Student: The target is exosporium protein C from Paenibacillaceae, or possibly one domain of it: MTQLLDARTSTNITLATPLFPVDSFLFQNPTLVGQIGLNVAADTEGVIRVKLEGQIGVFIVAENAFSPVMQITIVRGDQPTDPLVSTTFVQFLPAEVGPKSIAIEAADFNVQAPESGVLVYTMYATSQSEDMGRPGPECLTGVAVTD

The starting binder is a nanobody: QVQLVESGGGLVQPGGSLRLSCAASGSIFQLSSNGWYRQAPGKQRELVAHINVLDTAKYADSVKGRFTISRDNAKNTVYLQMNSLKPEDTAVYYCNENPFWVPGLPSSSGGDYDSWGQGTQVTVSS

Folding the sequences together gives this model.
């Protein structure tokens, strides 16, 4: 029988409205855009599964010379070097500008119960375009279950 | 470190063709975008062709229909097929590689976001 372990939502939005010029961009280095900690007792038994959903609001401030690509990555942990759960690429047309809303879904299976009792997931975003502003929202939701 | 080696340049008559090659080593090639740039004497380096991680290509207006960028992930090589060459195409051609972040590996530090080759000369002359 499947049992709910924990469900969490993180809102990592830039609460201050971005002023012109936009002062925060997704460029080259992975940027933390969401993080959750799910309560999973260290002695939890069974097959642990996690469903993850993320939303990232971006604003393309200028046209690009070539089709820009955004990379969105979820790791199990709190560091960019922690185990990969999902990585996704999103492409835009060179002439696209303005607000974009990106939704992603990911799943993690056969997860070991953490010794700390907290199962951490972190979402990172980056792009190879200097024109990818991040006004938000930035949300990560997770639900952990065991079978 | 990524290392890029261009080859295939040379002297060609107007209307001729050349294929440039850029062999990459020390990278996860399929997680990269690649470009060809050129620089004529006394001018700034300009983008000629770009191919992103999803194999979408973009060309400068001056070369559309004549040049084709492609890559072979098995050989870690990006190509520029140049047809119908004109004297205005005379330049040193440089290849570029810009890798995406690879989760689970150390983050790039300064200088690791762009890699450039040493250049190969293309001369179009009658």
């Amino acid at each position: 029988m499947t049992q709910l372990l924990d469900a969490r939502t993180s809102t990592n939005i830039t609460l201050a409205t971005p002023l012109f010029p936009v002062d925060s961009f997704l460029f080259q280095n992975p940027t933390l855009v969401g993080q959750i900690g799910l309560n999973v007792a260290a002695d939890t038994e069974g097959v642990i599964r996690v469903k993850l959903e993320g939303q990232i609001g971006v604003f393309i401030v200028a046209e690009n010379a070539f089709s820009p690509v955004m990379q969105i990555t979820i790791v199990r942990g709190d560091q960019p070097t922690d185990p990969l759960v999902s990585t996704t690429f999103v492409q835009f047309l060179p002439a696209e500008v303005g607000p974009k809303s990106i939704a992603i879904e990911a799943a993690d299976f056969n997860v070991q119960a953490p010794e700390s009792g907290v199962l951490v997931y972190t979402m990172y975003a980056t792009s190879q375009s200097e024109d990818m502003g991040r006004p938000g929202p930035e949300c990560l939701t997770g639900v952990a279950v065991t079978d | 470190q990524v290392q890029l080696v261009e080859s295939g340049g040379g002297l060609v008559q107007p209307g001729g063709s050349l294929r440039l090659s850029c062999a990459a080593s020390g990278s996860i090639f399929q997680l990269s975008s690649n470009g060809w740039y050129r620089q004529a004497p006394g001018k700034q380096r300009e983008l000629v062709a770009h191919i992103n991680v999803l194999d979408t290509a973009k060309y400068a207006d001056s070369v559309k229909g004549r040049f084709t960028i492609s890559r072979d992930n098995a050989k870690n090589t990006v190509y520029l097929q140049m047809n119908s060459l004109k004297p205005e195409d005379t330049a040193v051609y440089y290849c570029n590689e810009n890798p995406f972040w690879v989760p689970g590996l150390p983050s790039s530090s300064g200088g690791d976001y762009d890699s450039w080759g040493q250049g190969t000369q293309v001369t179009v002359s009658s």

How does it sit on the target?

Tutor: It has no reliable placement yet. All the structures and binding outcomes here are computer predictions, not measurements. Residues are numbered sequentially along each chain, without an antibody scheme, and each mutant is compared with the template, meaning the best design so far.

Student: What does the replacement L31Y, in the binder's CDR1 loop, do?

Tutor: Predicted binding is improved, and this mutant becomes the template. The nanobody now takes a definite position, with Y31 lying against the target's strand residues T87 and F89. Tyrosine offers a broad, flat ring where leucine has a shorter, branched chain, which probably suits a surface bearing a phenylalanine.

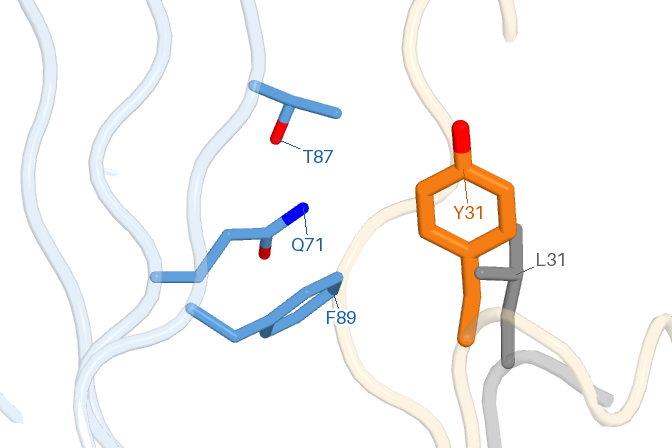
L31Y beside target Q71, T87 and F89, with the old side chain gray, the new one orange and target residues blue. Dashes in these pictures mark polar contacts in a single prediction; the description keeps to bonds found in a majority of the models.

Student: What about S33G, G104Q and Y113F together?

Tutor: They are predicted to impair binding severely. In the template, S33 hydrogen-bonds to target Q128, G104 grazes target P80 and T81, and Y113 rests on target Q28. The mutant has no dependable placement. Glycine removes the serine hydroxyl, a plausible cost, but any of the three replacements could contribute.

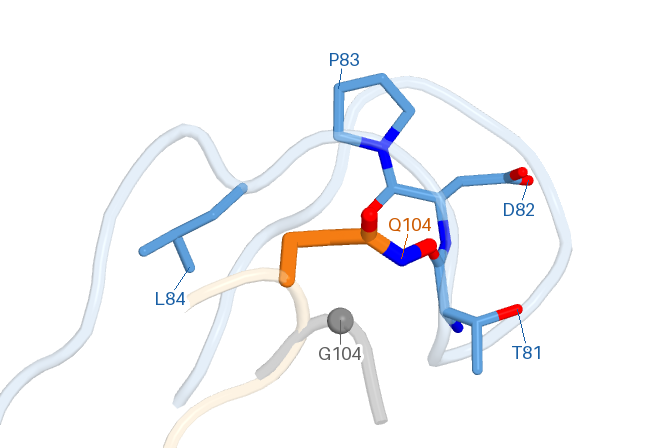
G104Q with target T81, D82, P83 and L84.

Student: And S33G combined with H50S and T56S?

Tutor: Predicted binding is greatly reduced, and the position again becomes uncertain. Besides the S33 bond, the template has CDR2's H50 against target F66 and T56 hydrogen-bonded to target Q91. Both mutants containing S33G fare badly, which casts suspicion on it, although losing the histidine ring could matter too.

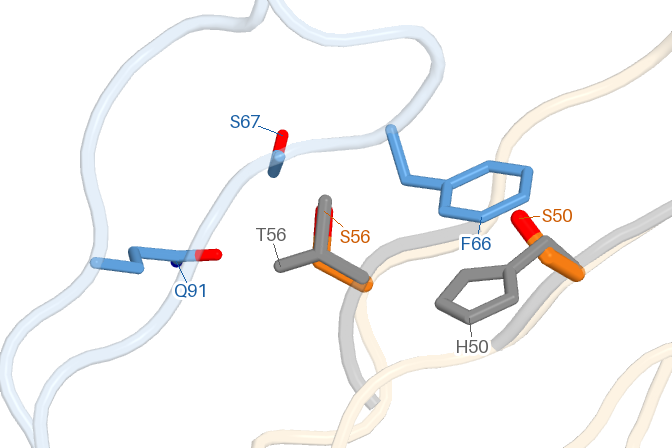
T56S and H50S, overlaid on the template's pose, near target F66, S67 and Q91.

Student: How does W101K in CDR3 fare?

Tutor: It is predicted to be very harmful. W101 nestles among target P30, T73, P80 and Y124, while its backbone hydrogen-bonds to target Q71. With lysine, no convincing arrangement emerges. A thin, charged chain presumably cannot cover these proline and tyrosine rings as tryptophan's wide indole does.

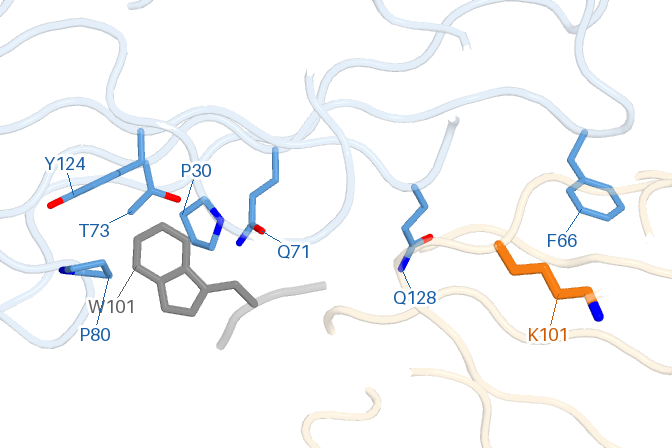
W101K, overlaid on the template's pose, among target P30, Q71, T73, P80 and Y124.

Student: What happens with Y31L, L105R and Y113L?

Tutor: Predicted binding is reduced, and the binder cannot be placed reliably. The template's Y31 meets target T87 and F89, its L105 brushes target T81, and its Y113 meets target Q28. Undoing the earlier gain at position 31 is a likely cause, so this says little about the other replacements.

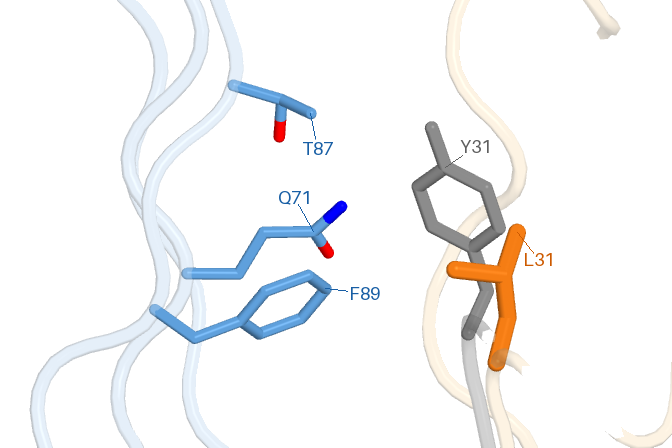
Y31L next to target Q71, T87 and F89.

Student: K58D reverses a charge in CDR2. What follows?

Tutor: It is predicted to improve binding and joins the template. K58 hydrogen-bonds to the backbone of target A65, whereas D58 sits against target F66 and S67, bonding to both the backbone and side chain of S67. Elsewhere, framework L47 gains contact with target A65, and binder T56 settles against target Q91. These partners are uncharged, so the benefit probably reflects how well a short hydrogen-bond acceptor fits this loop.

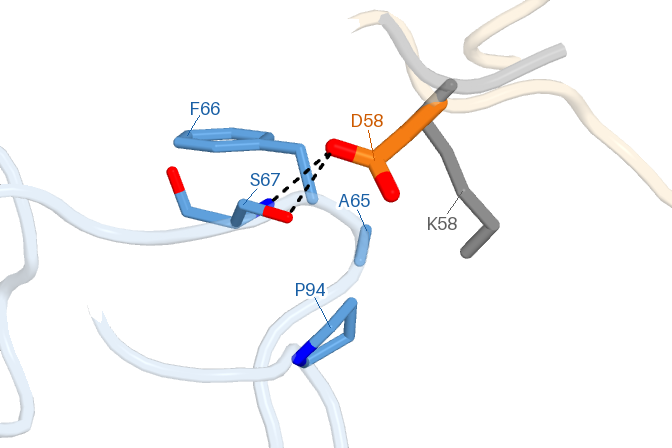
K58D alongside target A65, F66, S67 and P94.

Student: What comes of pairing L105R with S107P?

Tutor: The pair is predicted to be helpful, and both carry forward. S107 has no consistent partner, but P107 lies against target P30 and P80. R105 only skims target P80 and T81, much as leucine skims T81. Nearby, binder P103 reaches target T73, and the backbones of binder G104 and S108 hydrogen-bond to target P80 and N29, respectively. Proline may stiffen CDR3 while adding nonpolar contact, though neither replacement is tested alone.

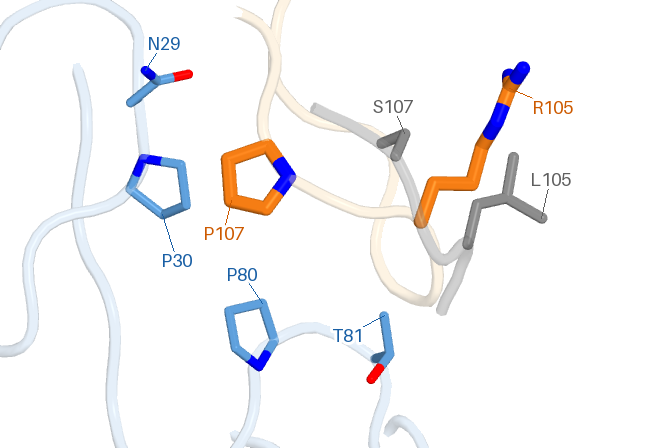
S107P and L105R near target N29, P30, P80 and T81, with the old binder overlaid on the new pose.

Student: Suppose that arginine then becomes tyrosine, R105Y?

Tutor: Predicted binding is sharply reduced, leaving no trustworthy pose. R105 makes only glancing contact with target P80 and T81, so its contacts do not explain a loss this large.

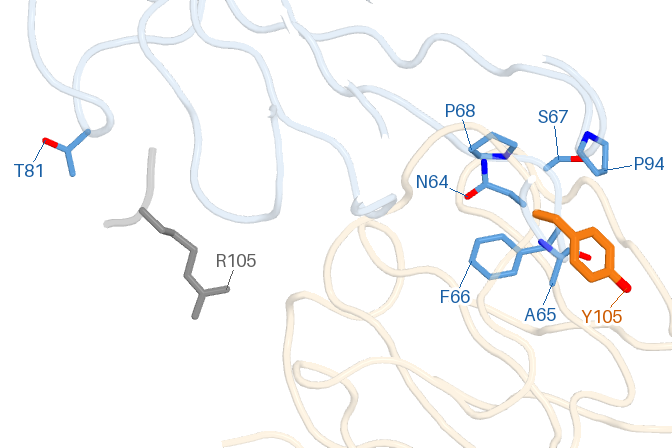
R105Y, overlaid on the template's pose, with target residues including F66, S67 and T81.

Student: What is the effect of P99R?

Tutor: This is predicted to impair binding badly. P99 hardly reaches target Q128, yet the mutant has no settled position. Proline restricts the backbone, so the shape of CDR3 in this template may be involved, but the contacts give no answer.

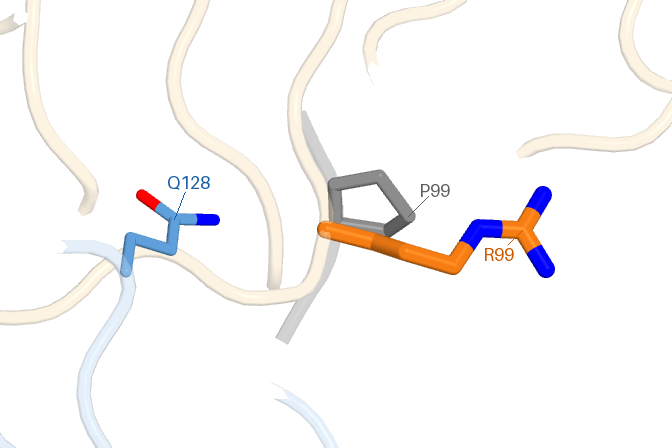
P99R, overlaid on the template's pose, beside target Q128.

Student: And P99R together with S108P and D114V?

Tutor: Predicted binding is improved, and all three enter the template. R99, P108 and V114 just brush target Q128, N29 and Q28, respectively. The backbone bond from S108 to target N29 disappears, as does the packing of T56 against target Q91, so the contacts do not account for the gain. Perhaps the new proline and the lost negative charge reshape the loop. A replacement that is damaging alone can evidently belong to a favorable combination.

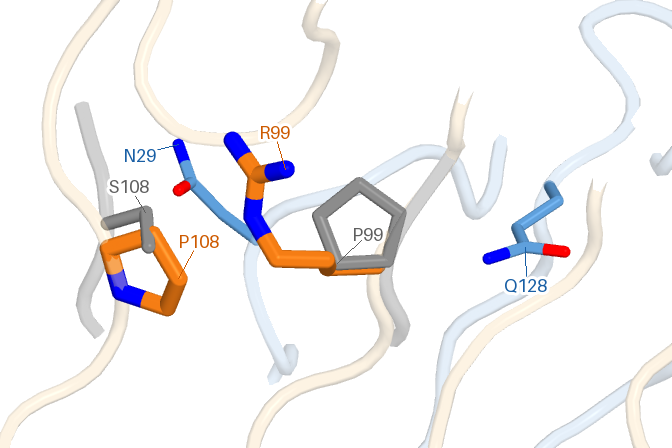
S108P and P99R with target N29 and Q128.

Student: What does F100L do?

Tutor: Predicted binding is essentially unchanged, and the template keeps F100. Phenylalanine spans target V69, Q71, F89, T126, S127 and Q128, while leucine retains Q71, F89 and Q128. A fairly large hydrophobic side chain seems sufficient, even with a smaller footprint.

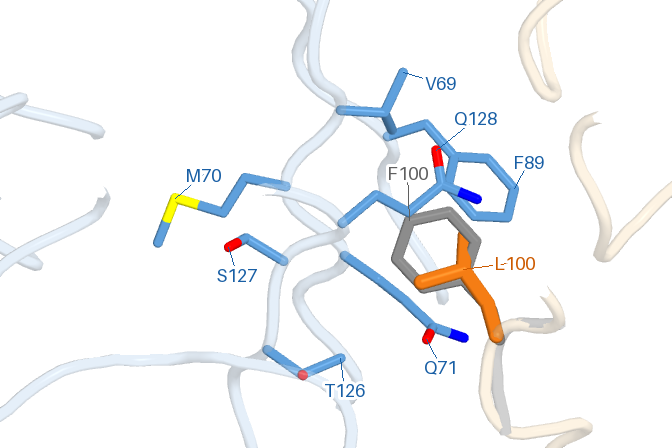
F100L amid target V69, Q71, F89, T126, S127 and Q128.

Student: How about V114N?

Tutor: It is predicted to be harmless but brings no gain, so V114 stays. Valine only grazes target Q28, and asparagine finds no lasting partner. This position appears peripheral enough to accept either a nonpolar or a neutral polar side chain.

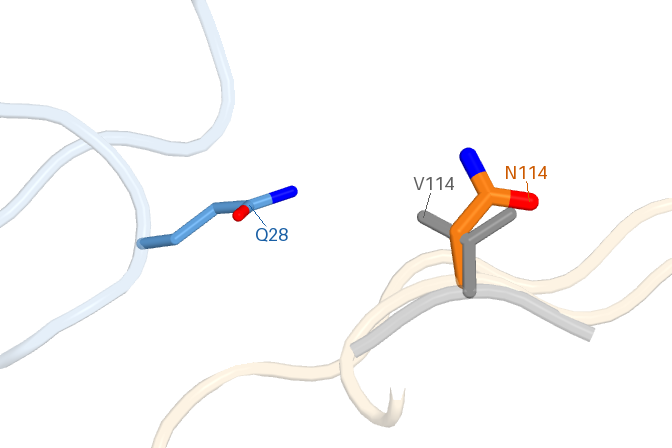
V114N near target Q28.

Student: Where does P103I lead?

Tutor: To greatly reduced predicted binding. P103 fits against target T73 and L84; isoleucine keeps L84 but trades T73 for T87. Since isoleucine is also nonpolar, the important feature is probably proline's compact ring or the bend it gives the backbone.

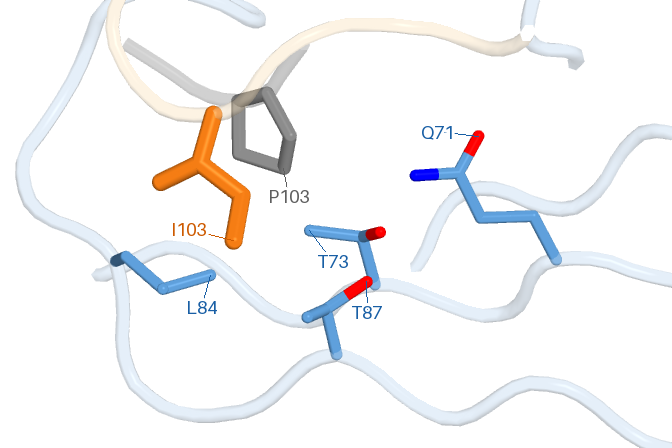
P103I with target Q71, T73, L84 and T87.

Student: And P103R, at the same position?

Tutor: Arginine is also predicted to be very harmful. It holds on to target L84 but loses T73. In addition, binder F100 parts from target S127, and binder P106 from target T81. Those wider losses support the idea that P103 helps position the rest of CDR3.

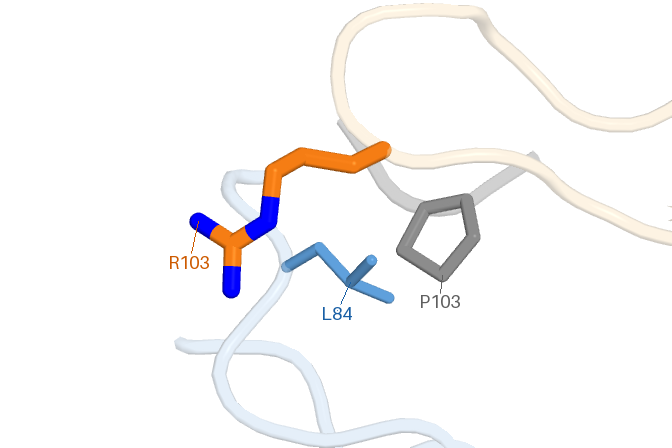
P103R beside target L84, with the old binder overlaid on the new pose.

Student: What do F100V and Y113E do together?

Tutor: They are predicted to impair binding. V100 keeps target Q71, F89 and Q128 but gives up V69, T126 and S127. E113 still meets target Q28, yet loses tyrosine's packing and hydrogen bond with target N29. Binder T56 regains packing against target Q91, without making up the difference. Because valine keeps the same partners as the tolerated leucine, Y113E is a reasonable suspect, though valine's shorter, branched shape could also cost something.

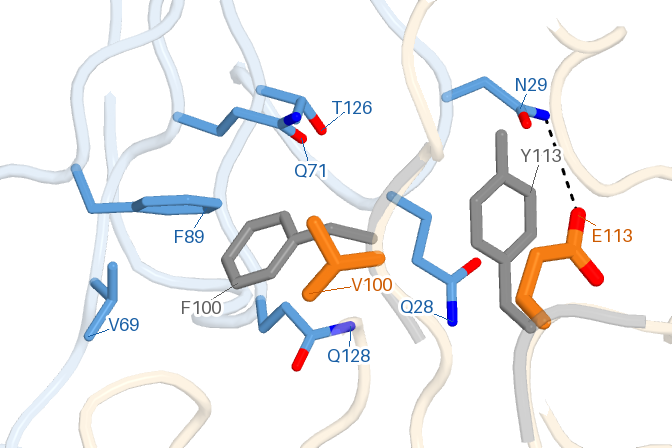
F100V and Y113E with target Q28, N29, Q71, F89 and Q128.

Student: What is the result of T56I, D58S and G104P?

Tutor: Predicted binding is reduced. Isoleucine lacks threonine's hydroxyl and loses the hydrogen bond to target Q91. S58 keeps target F66 and the bond to the backbone of target S67, but loses aspartate's other contacts with S67. P104 brushes target T81, no longer P80. The thinner hydrogen bonding from CDR2 offers an explanation, although the effects cannot be separated.

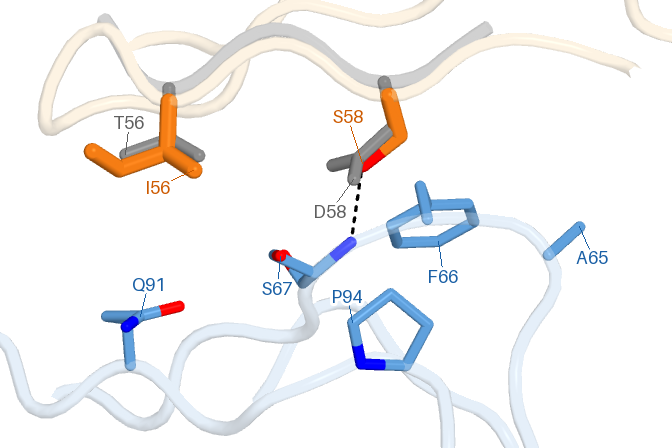
D58S and T56I near target A65, F66, S67 and Q91.

Student: How does N98S turn out?

Tutor: Predicted binding stays about the same, and N98 remains in the template. Both residues lie against target Q128 and make a backbone hydrogen bond to it. A bond made through the backbone needs no particular side chain, which may explain the tolerance.

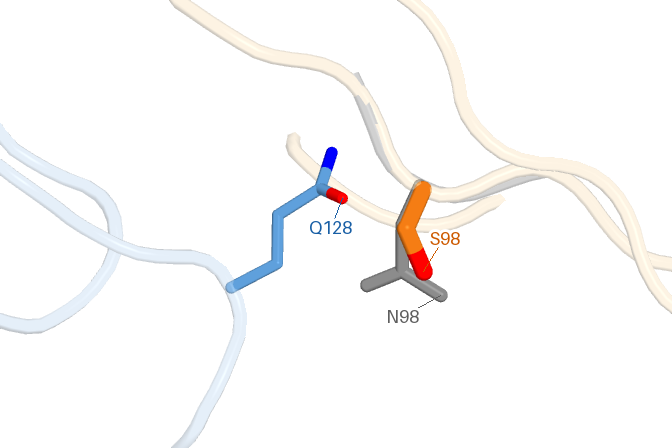
N98S next to target Q128.

Student: What about L54V, R99F and G104R?

Tutor: The combination is predicted to be harmful. V54 meets target F89 and Q91 as leucine does, and F99, like arginine, scarcely reaches target Q128. Where G104 only skims target P80 and T81 in this template, R104 forms a backbone-to-backbone bond with P80 and leans on target L84. The contacts leave the loss unexplained, and show that extra contact need not be favorable.

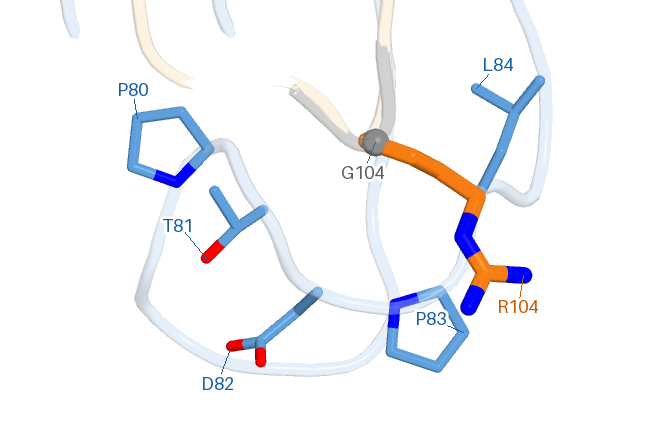
G104R alongside target P80, T81, D82, P83 and L84.

Student: Which design comes out best overall?

Tutor: The template carrying L31Y, K58D, P99R, L105R, S107P, S108P and D114V. Its predicted binding is greatly improved over the start, and its interface is modelled with confidence. Its sequence is: QVQLVESGGGLVQPGGSLRLSCAASGSIFQYSSNGWYRQAPGKQRELVAHINVLDTADYADSVKGRFTISRDNAKNTVYLQMNSLKPEDTAVYYCNENRFWVPGRPPPSGGDYVSWGQGTQVTVSS

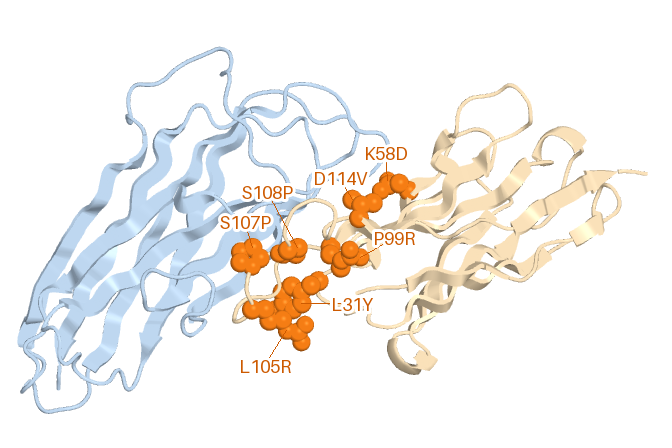
The whole final complex, with the target pale blue, the binder pale orange and side chains that differ from the start as orange spheres.

Student: So what does this target want from a binder?

Tutor: The predictions favor aromatic and nonpolar cover for its strands, with hydrogen bonds around the edges. Binder Y31, V53 and L54 gather at target F89, position 100 takes phenylalanine or leucine, and W101 covers target P30, T73, P80 and Y124. Proline is favored at binder position 103, and P107 adds contact with target P30 and P80.

Among polar contacts, the clearest preference is for binder D58 at target S67. Binder S33 bonds to target Q128, N52 and T56 to target Q91, and Y113 to target N29, while H50 rests on target F66, though none of these is tested alone.

The predictions argue against lysine at binder position 101, isoleucine or arginine at 103, tyrosine at 105, and combinations that strip those hydrogen bonds. Positions 98 and 114 allow some variation, but light contact does not guarantee freedom: arginine at 99 is favored only alongside P108 and V114.